Designing an antibody against a bacterial single-stranded DNA-binding protein

How does an antibody grip a surface where oily and polar groups sit side by side? On bacterial single-stranded DNA-binding protein, our site combines a proline-serine loop, strands bearing aromatic, amide and charged side chains, and a charged stretch of helix. Covering nonpolar surface generally pays, but each polar group taken out of water needs a new partner.

The target sequence is: MQKGSVNKVVLIGHLGGNPESRFTPSGAAVANFTLATNESWKDSNGEIQDKTEWHRCVMFGKSAELAGDLLKKGQLIYTEGKLQTRNWEDNNGVKRYTTEVVCEQFTMLGRKMESNNSPSQPMNQQNAGPSTEEIDDDLPF

The starting antibody Fv is: VH: QVQLVQSGAEVKKPGSSVKVSCKASGGFSSDVGVSWVRQAPGQGLEWMGGIGIYSKRTNYAQKFQGRVTITADESSAYMELSSLRSEDTAVYYCATEDGKMFTNSLAYWGQGTLVTVSS VL: DIQMTQSPSTLSASVGDRVTITCRASQNIDDELAWYQQKPGKAPNLLIYKASNLHTGVPSRFSGSGSGTEFTLTISSLQPDDLATYYCQQGYDLYTFGQGTKVEVK

In silico complex, binder last:
Amino acid sequence: MQKGSVNKVVLIGHLGGNPESRFTPSGAAVANFTLATNESWKDSNGEIQDKTEWHRCVMFGKSAELAGDLLKKGQLIYTEGKLQTRNWEDNNGVKRYTTEVVCEQFTMLGRKMESNNSPSQPMNQQNAGPSTEEIDDDLPF
Amino acid sequence: QVQLVQSGAEVKKPGSSVKVSCKASGGFSSDVGVSWVRQAPGQGLEWMGGIGIYSKRTNYAQKFQGRVTITADESSAYMELSSLRSEDTAVYYCATEDGKMFTNSLAYWGQGTLVTVSS
Amino acid sequence: DIQMTQSPSTLSASVGDRVTITCRASQNIDDELAWYQQKPGKAPNLLIYKASNLHTGVPSRFSGSGSGTEFTLTISSLQPDDLATYYCQQGYDLYTFGQGTKVEVK
Repeated sequence: MQKGSVNKVVLIGHLGGNPESRFTPSGAAVANFTLATNESWKDSNGEIQDKTEWHRCVMFGKSAELAGDLLKKGQLIYTEGKLQTRNWEDNNGVKRYTTEVVCEQFTMLGRKMESNNSPSQPMNQQNAGPSTEEIDDDLPF
Repeated sequence: QVQLVQSGAEVKKPGSSVKVSCKASGGFSSDVGVSWVRQAPGQGLEWMGGIGIYSKRTNYAQKFQGRVTITADESSAYMELSSLRSEDTAVYYCATEDGKMFTNSLAYWGQGTLVTVSS
Repeated sequence: DIQMTQSPSTLSASVGDRVTITCRASQNIDDELAWYQQKPGKAPNLLIYKASNLHTGVPSRFSGSGSGTEFTLTISSLQPDDLATYYCQQGYDLYTFGQGTKVEVK
């Protein structure tokens, strides 16, 4: 019986660090990482304000192995999945809750500005500094 | 919920090998691993090892290292135990994690396969 | 190898009693502990995962607590259907089961 509810998360964001990869005792792959999503606006004084939301993400199996192999800190991805919350008990016996995004798939996105640490890069930017290539990474959301 | 169906009971001589199969209705999720757990008559549960369905990575309990081989494909998993002894008489279970969340626990179990080792 | 020690080995209780079973790990396992119920001739059933999370379909009279090296399974009001053997299992480094606790009618 369908309950008429939806648990769906869609994110486009940058990895906060390289995925942490491991295997379950049975041998299934697991990958954990964080994604940053950013919001900017002008306040009433005309000043630019920024807010970053950090999302705890987990992947299993094939997707987890791919994430571990392909994703690095700063990589922009699309991912979709669902929210899951688990409880745990801290050292003081206090019940705590952790909500994660269980990612079912991801797609690597976009053209990022090439690092000046990558002299073998095929593209035209070799040195640090703001450039127009980051404009291609700025999505309207 | 996945349904796991195991092969039937077996009677074996000491020194021989046994291979128990475990079939998942509709196939295994690539997100899970399959573990094998045994239980001797009147005794507790004993984890033997497991295999990741996609990764094919195996882990074995130290006690069984060298005697157990676990294999799998998308629909079935197999556990082979060699050099059988009378103390290997047990019910052998296959079990999987829940592929929808990371729990490090065995959510779904087969019905068990009795293996009797006697001369 | 992480050792899991349950106590008591056998427990006698009456219907309606509060039952507590403990499980001690030989080293810190964070919250990587599960509890299983097994009735004679049947496969084990998962009750609790990650120390305190009820598995789907498990009655709310079951609860788990603990972290680190000491964990408890509590049945708030024992029912006839709860007469079984209970196992803890760590998942921190491979899998290891406790030796089991048989719950019997007094």

All structures here are computed, and each change's effect is inferred from those predictions rather than measured. Antibody residues carry H: for the heavy chain or L: for the light, and unprefixed residues belong to the target. Numbering is sequential along each chain. Every round modifies the best design so far, called the reference.

In round 1, predicted binding after H:G50L is far worse than that of the reference. H:Gly50, in CDR-H2, only grazes target Ser26, and with leucine there the antibody cannot be placed reliably on the target. A plausible inference is that a branched side chain finds no room beside the target loop. The glycine stays.

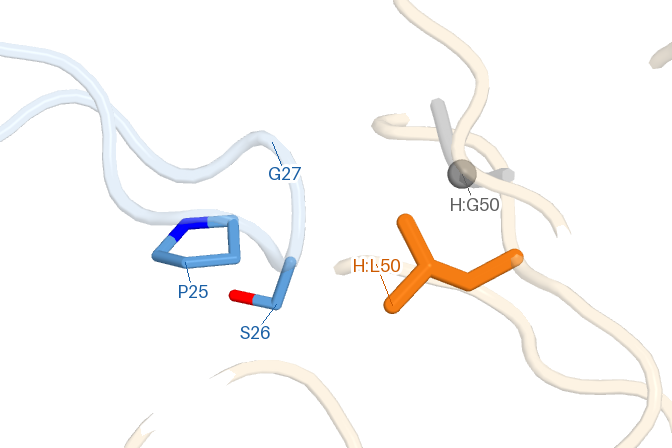
H:G50L is shown with target Pro25, Ser26 and Gly27, the old side chain in gray, the new one in orange and the target residues in blue. Each close-up shows one of several predicted models, with close polar atoms joined by dashes; the discussion ignores those that don't recur across predictions.

In round 2, H:D31I + H:F102L is expected to leave binding about as it is. H:Asp31 in CDR-H1 rests against Phe60, whereas isoleucine finds no lasting partner. H:Phe102 in CDR-H3 covers Arg22, Thr24, Val30 and Phe60, and the smaller leucine retains only Phe60. The salt bridge from L:Asp31 to Arg86 also goes, but new packing along Ser26, Gly27 and Ala28 may compensate. The reference stands.

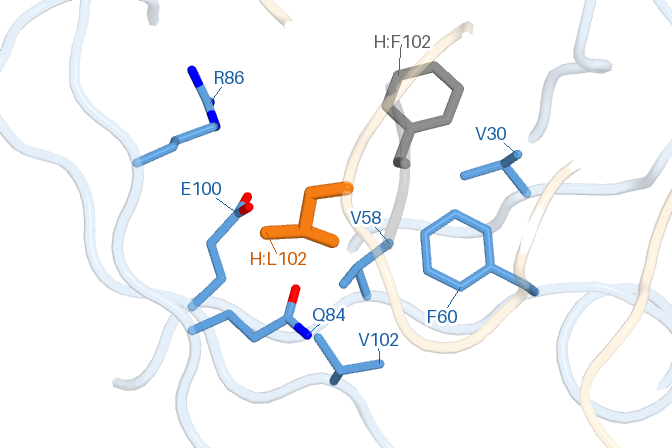
H:F102L is shown with target residues including Val30, Val58 and Phe60.

When it comes to L:Y95F, in round 3, modelled binding stays about where it was. Either ring at this CDR-L3 position lies against Pro25, suggesting that the aromatic face matters more than the hydroxyl. The tyrosine is retained.

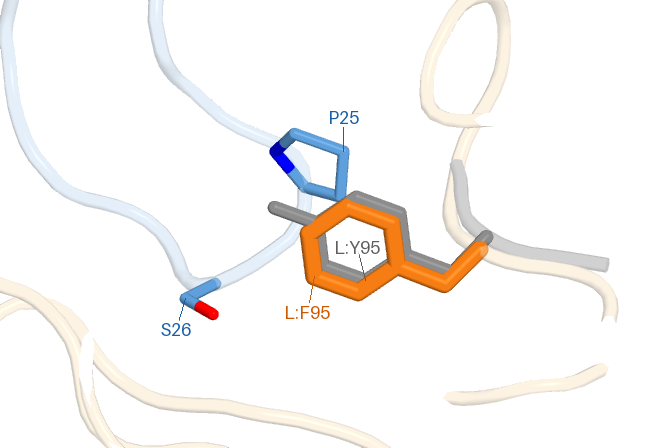
L:Y95F is shown with target Pro25 and Ser26.

Here is the call for round 4, H:D31Q + H:G33L + H:S55H + H:R57I: predicted binding is sharply down. In the reference, H:Asp31 meets Phe60, H:Gly33 skims Ser26 and Ala28, H:Ser55 hydrogen-bonds to the Gly27 backbone, and H:Arg57 leans on Phe23. The variant has no dependable docked structure. Crowding of the target loop by CDR-H1 and CDR-H2 is plausible, but no single change can be blamed, and none is kept.

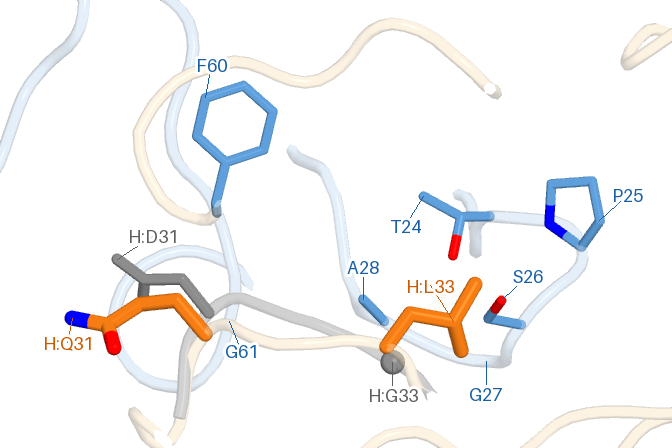
H:D31Q + H:G33L is overlaid on the reference pose, with target Thr24 through Ala28, Phe60 and Gly61.

As for round 5, H:S55Y + H:G99S + H:F102L + L:N53L, the antibody is predicted to bind far more loosely. H:Tyr55 trades the Gly27 hydrogen bond for packing against Glu65. H:Ser99 loses glycine's faint contact with Phe60, H:Leu102 sits on Val58 and Phe60, and H:Asn104 gains Pro25. In CDR-L2, L:Leu53 still touches Arg86 and Asn87 but cannot reproduce asparagine's hydrogen bonds to Asn87. The bonds from L:Ser52 to Asn87 and L:Gly66 to Glu89 vanish too. These polar losses may explain the decline, and the set is dropped.

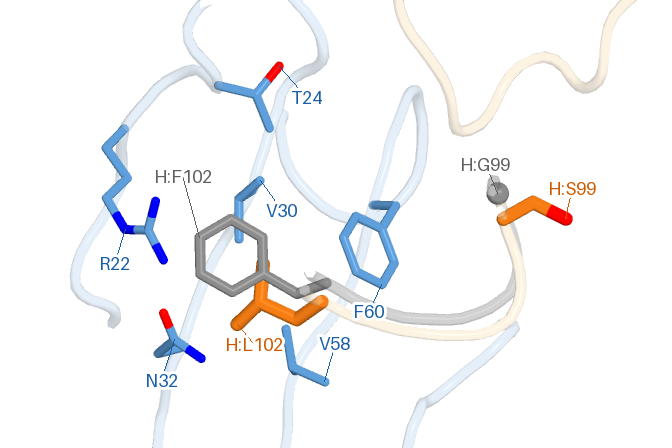
H:F102L + H:G99S is shown with target residues including Val30, Val58 and Phe60.

Following H:D31R + H:G52D in round 6, the antibody is expected to bind far less tightly. H:Asp31 had touched Phe60, and H:Gly52 had shared a backbone hydrogen bond with Ser26, but now no trustworthy complex emerges. Such a close backbone approach may leave little space for a carboxylate, though the arginine could also contribute. Neither change is kept.

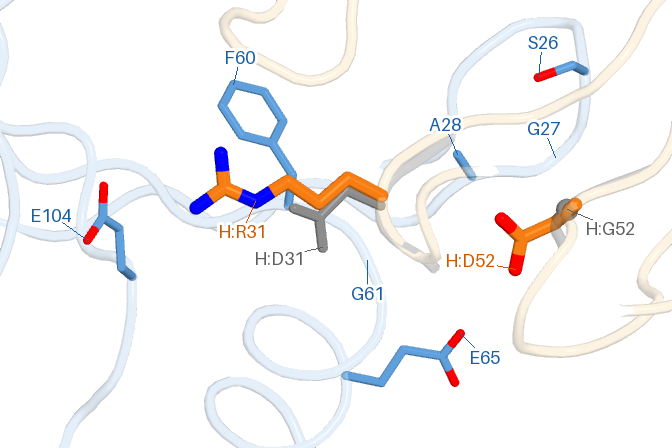
H:D31R + H:G52D is shown with target residues including Ser26, Gly27 and Phe60.

In round 7, computed binding after H:D31N + H:N104F is better than that of the reference. H:Asn31 preserves the Phe60 contact without aspartate's charge. In CDR-H3, H:Asn104 only brushed Thr24 and Pro25, while phenylalanine settles against Arg22, Thr24 and Val30, taking over Arg22 from H:Phe102. Framework H:Trp47 now meets Pro25, and L:Glu32 forms a salt bridge with Arg22. The ring probably buries more nonpolar surface, but the two contributions cannot be separated. Both changes enter the reference.

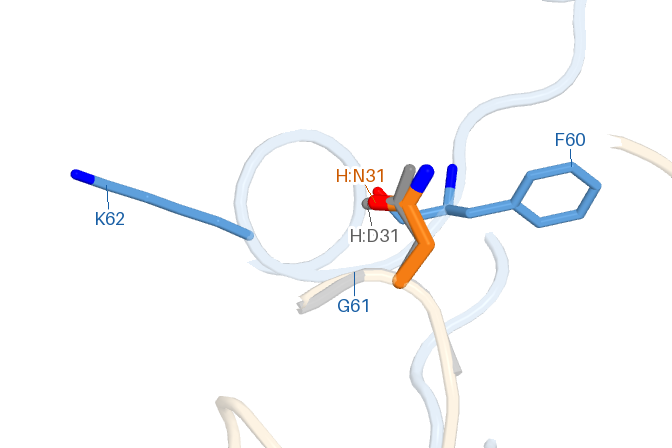
H:D31N is shown with target Phe60, Gly61 and Lys62.

In round 8, H:K100Y + H:F102W is expected to leave binding much as it is. H:Tyr100, in CDR-H3, keeps lysine's hydrogen bond to Gln84, which uses the antibody backbone. H:Trp102 lies against Asn32 and Val58, where phenylalanine covered Val30, Val58 and Phe60. The packing shifts without a net benefit, and the pair is set aside.

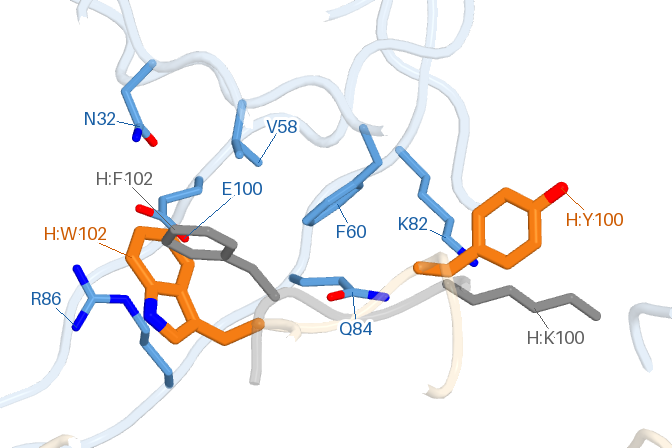
H:K100Y + H:F102W is shown with target residues including Asn32, Val58, Phe60 and Gln84.

When it comes to H:G33K + H:S55K, in round 9, modelled binding gets much worse. Long, charged side chains replace the glycine beside Ser26 and Ala28 and the serine bonded to Gly27, and no convincing placement results. As in round 4, bulk near this loop seems unwelcome, though the two positions again change together. The reference stands.

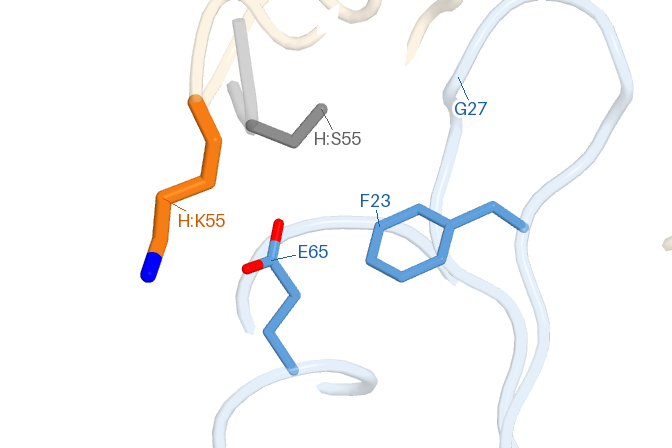
H:S55K is overlaid on the reference pose, with target Phe23, Gly27 and Glu65.

The call for round 10, H:K100Y alone, is that predicted binding is up. The residue's backbone hydrogen bond moves from Gln84 to Lys82, and the H:Met101 backbone picks up Gln84. H:Asn31 gains Gly61 and H:Thr103 gains Thr24, while H:Phe102 leaves Phe60. Tyrosine seems to work by reseating CDR-H3, a benefit that the tryptophan apparently cancelled in round 8. This becomes the reference.

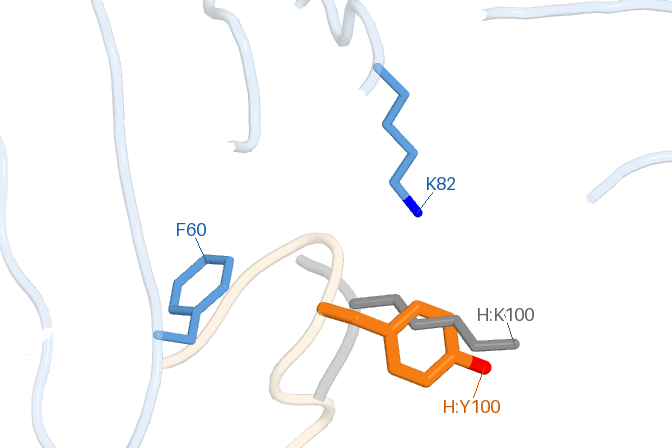
H:K100Y is shown with target Phe60 and Lys82.

As for round 11, H:V32T + H:V34I + L:S52D + L:N53K, the antibody is predicted to bind much more loosely. The CDR-H1 positions remain in marginal contact with Ala28 and Ser26. In CDR-L2, however, serine and asparagine both hydrogen-bonded to Asn87, whereas L:Asp52 disengages and L:Lys53 leaves Arg86 and scarcely reaches Asn87. Heavy-chain packing on Gly61, Gln84 and Thr24 also suffers. The lost Asn87 bonds are a likely cause, echoing round 5, though neither round isolates them. Nothing is carried forward.

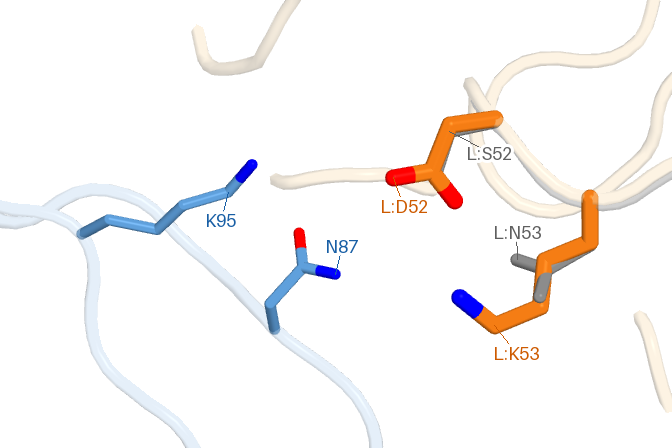
L:S52D + L:N53K is shown with target Asn87 and Lys95, the reference overlaid on the new pose.

Following H:Y100R + L:G91T in round 12, the antibody is expected to bind less tightly. The H:Arg100 backbone bonds to Gln84 as well as Lys82, and H:Phe102 regains Phe60. L:Thr91 in CDR-L3, like the glycine before it, only grazes Pro25. Meanwhile H:Asn31 leaves Gly61, and H:Glu97 loses its packing on Thr24 and its hydrogen bond to Ser26. These losses may outweigh the gains, and the pair is dropped.

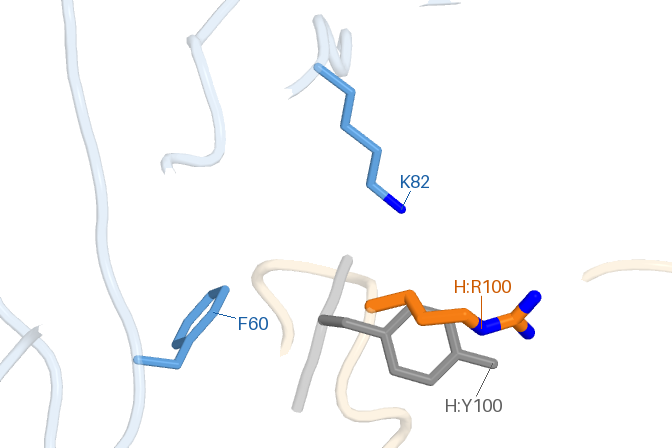
H:Y100R is shown with target Phe60 and Lys82.

In round 13, predicted binding after H:I51S + H:M101K + L:Y92G + L:L94A is better than that of the reference. H:Ser51 keeps the backbone bond to Ser26, and H:Lys101 holds Gln84 as methionine did. In CDR-L3, L:Gly92 just reaches Pro25 where tyrosine had no stable contact, and L:Ala94 skims Pro25 as leucine did. The bond from H:Tyr100 to Lys82 and the salt bridge from L:Asp31 to Arg86 disappear. The contacts do not explain this improvement. All four changes enter the reference.

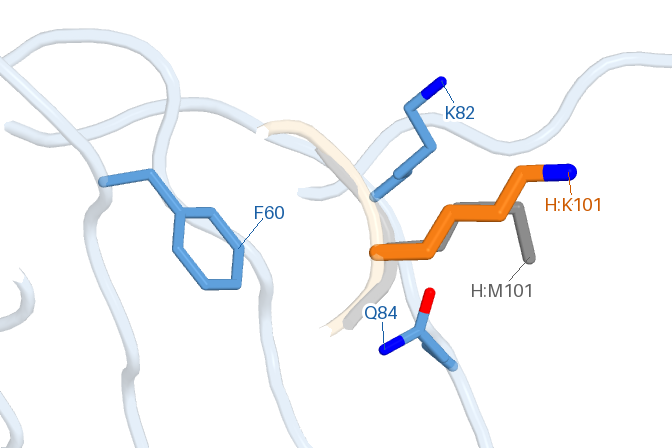
H:M101K is shown with target Phe60, Lys82 and Gln84.

In round 14, H:N31V is expected to weaken binding greatly. Asparagine lay against Phe60 and Gly61, and valine holds neither. H:Tyr54 loses Glu65 and H:Lys101 loses Gln84, despite new contacts from H:Val32 to Ala28 and Gly61 and from H:Ser55 to Glu65. The interface appears to shift. Since the similar isoleucine was tolerated alongside H:F102L in round 2, the cost probably depends on the surrounding sequence. The asparagine stays.

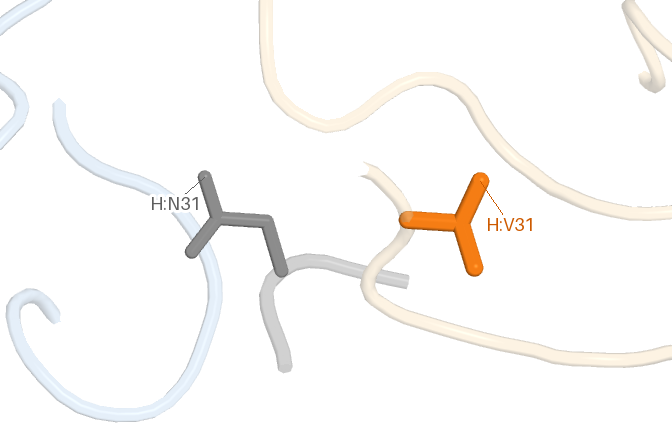
H:N31V is shown with the reference overlaid on the new pose and no target residue near enough to draw.

The best design is therefore that of round 13, carrying H:D31N + H:I51S + H:K100Y + H:M101K + H:N104F + L:Y92G + L:L94A. Its predicted binding is far better than the starting antibody's, and its interface is modelled with confidence.

Its sequence is: VH: QVQLVQSGAEVKKPGSSVKVSCKASGGFSSNVGVSWVRQAPGQGLEWMGGSGIYSKRTNYAQKFQGRVTITADESSAYMELSSLRSEDTAVYYCATEDGYKFTFSLAYWGQGTLVTVSS VL: DIQMTQSPSTLSASVGDRVTITCRASQNIDDELAWYQQKPGKAPNLLIYKASNLHTGVPSRFSGSGSGTEFTLTISSLQPDDLATYYCQQGGDAYTFGQGTKVEVK

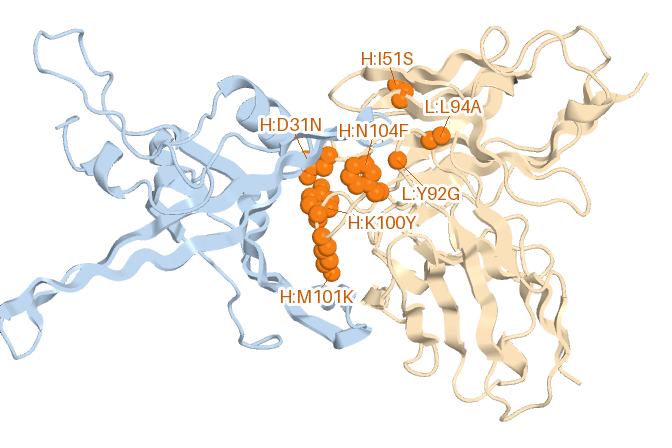
The whole final complex shows the target in pale blue, the antibody in pale orange and the side chains that differ from the start as orange spheres.

What does this target want? The predictions favor a close, polar fit around the loop from Pro25 to Gly27. Ser26 takes hydrogen bonds from H:Ser35, H:Glu97 and the backbones of H:Ser51 and H:Gly52, while H:Ser55 and H:Asn59 bond to the loop's backbone. Aromatic rings complete the enclosure: H:Trp47 and L:Tyr95 meet Pro25, with phenylalanine serving equally at the latter position, and H:Phe104 spreads over Arg22 through Pro25 and Val30.

Farther out, they favor H:Asn31 against Phe60 and Gly61, tyrosine over lysine or arginine at H:100, the H:Lys101 backbone on Gln84, and acidic L:Glu32 opposite Arg22. Neutral hydrogen-bonding side chains at L:52 and L:53 suit Asn87. They argue against leucine at H:50 and valine at H:31 and, on the less certain evidence of combined changes, against bulk or charge at H:33, H:52 and H:55 and against replacing Asn87's partners with oily or charged residues.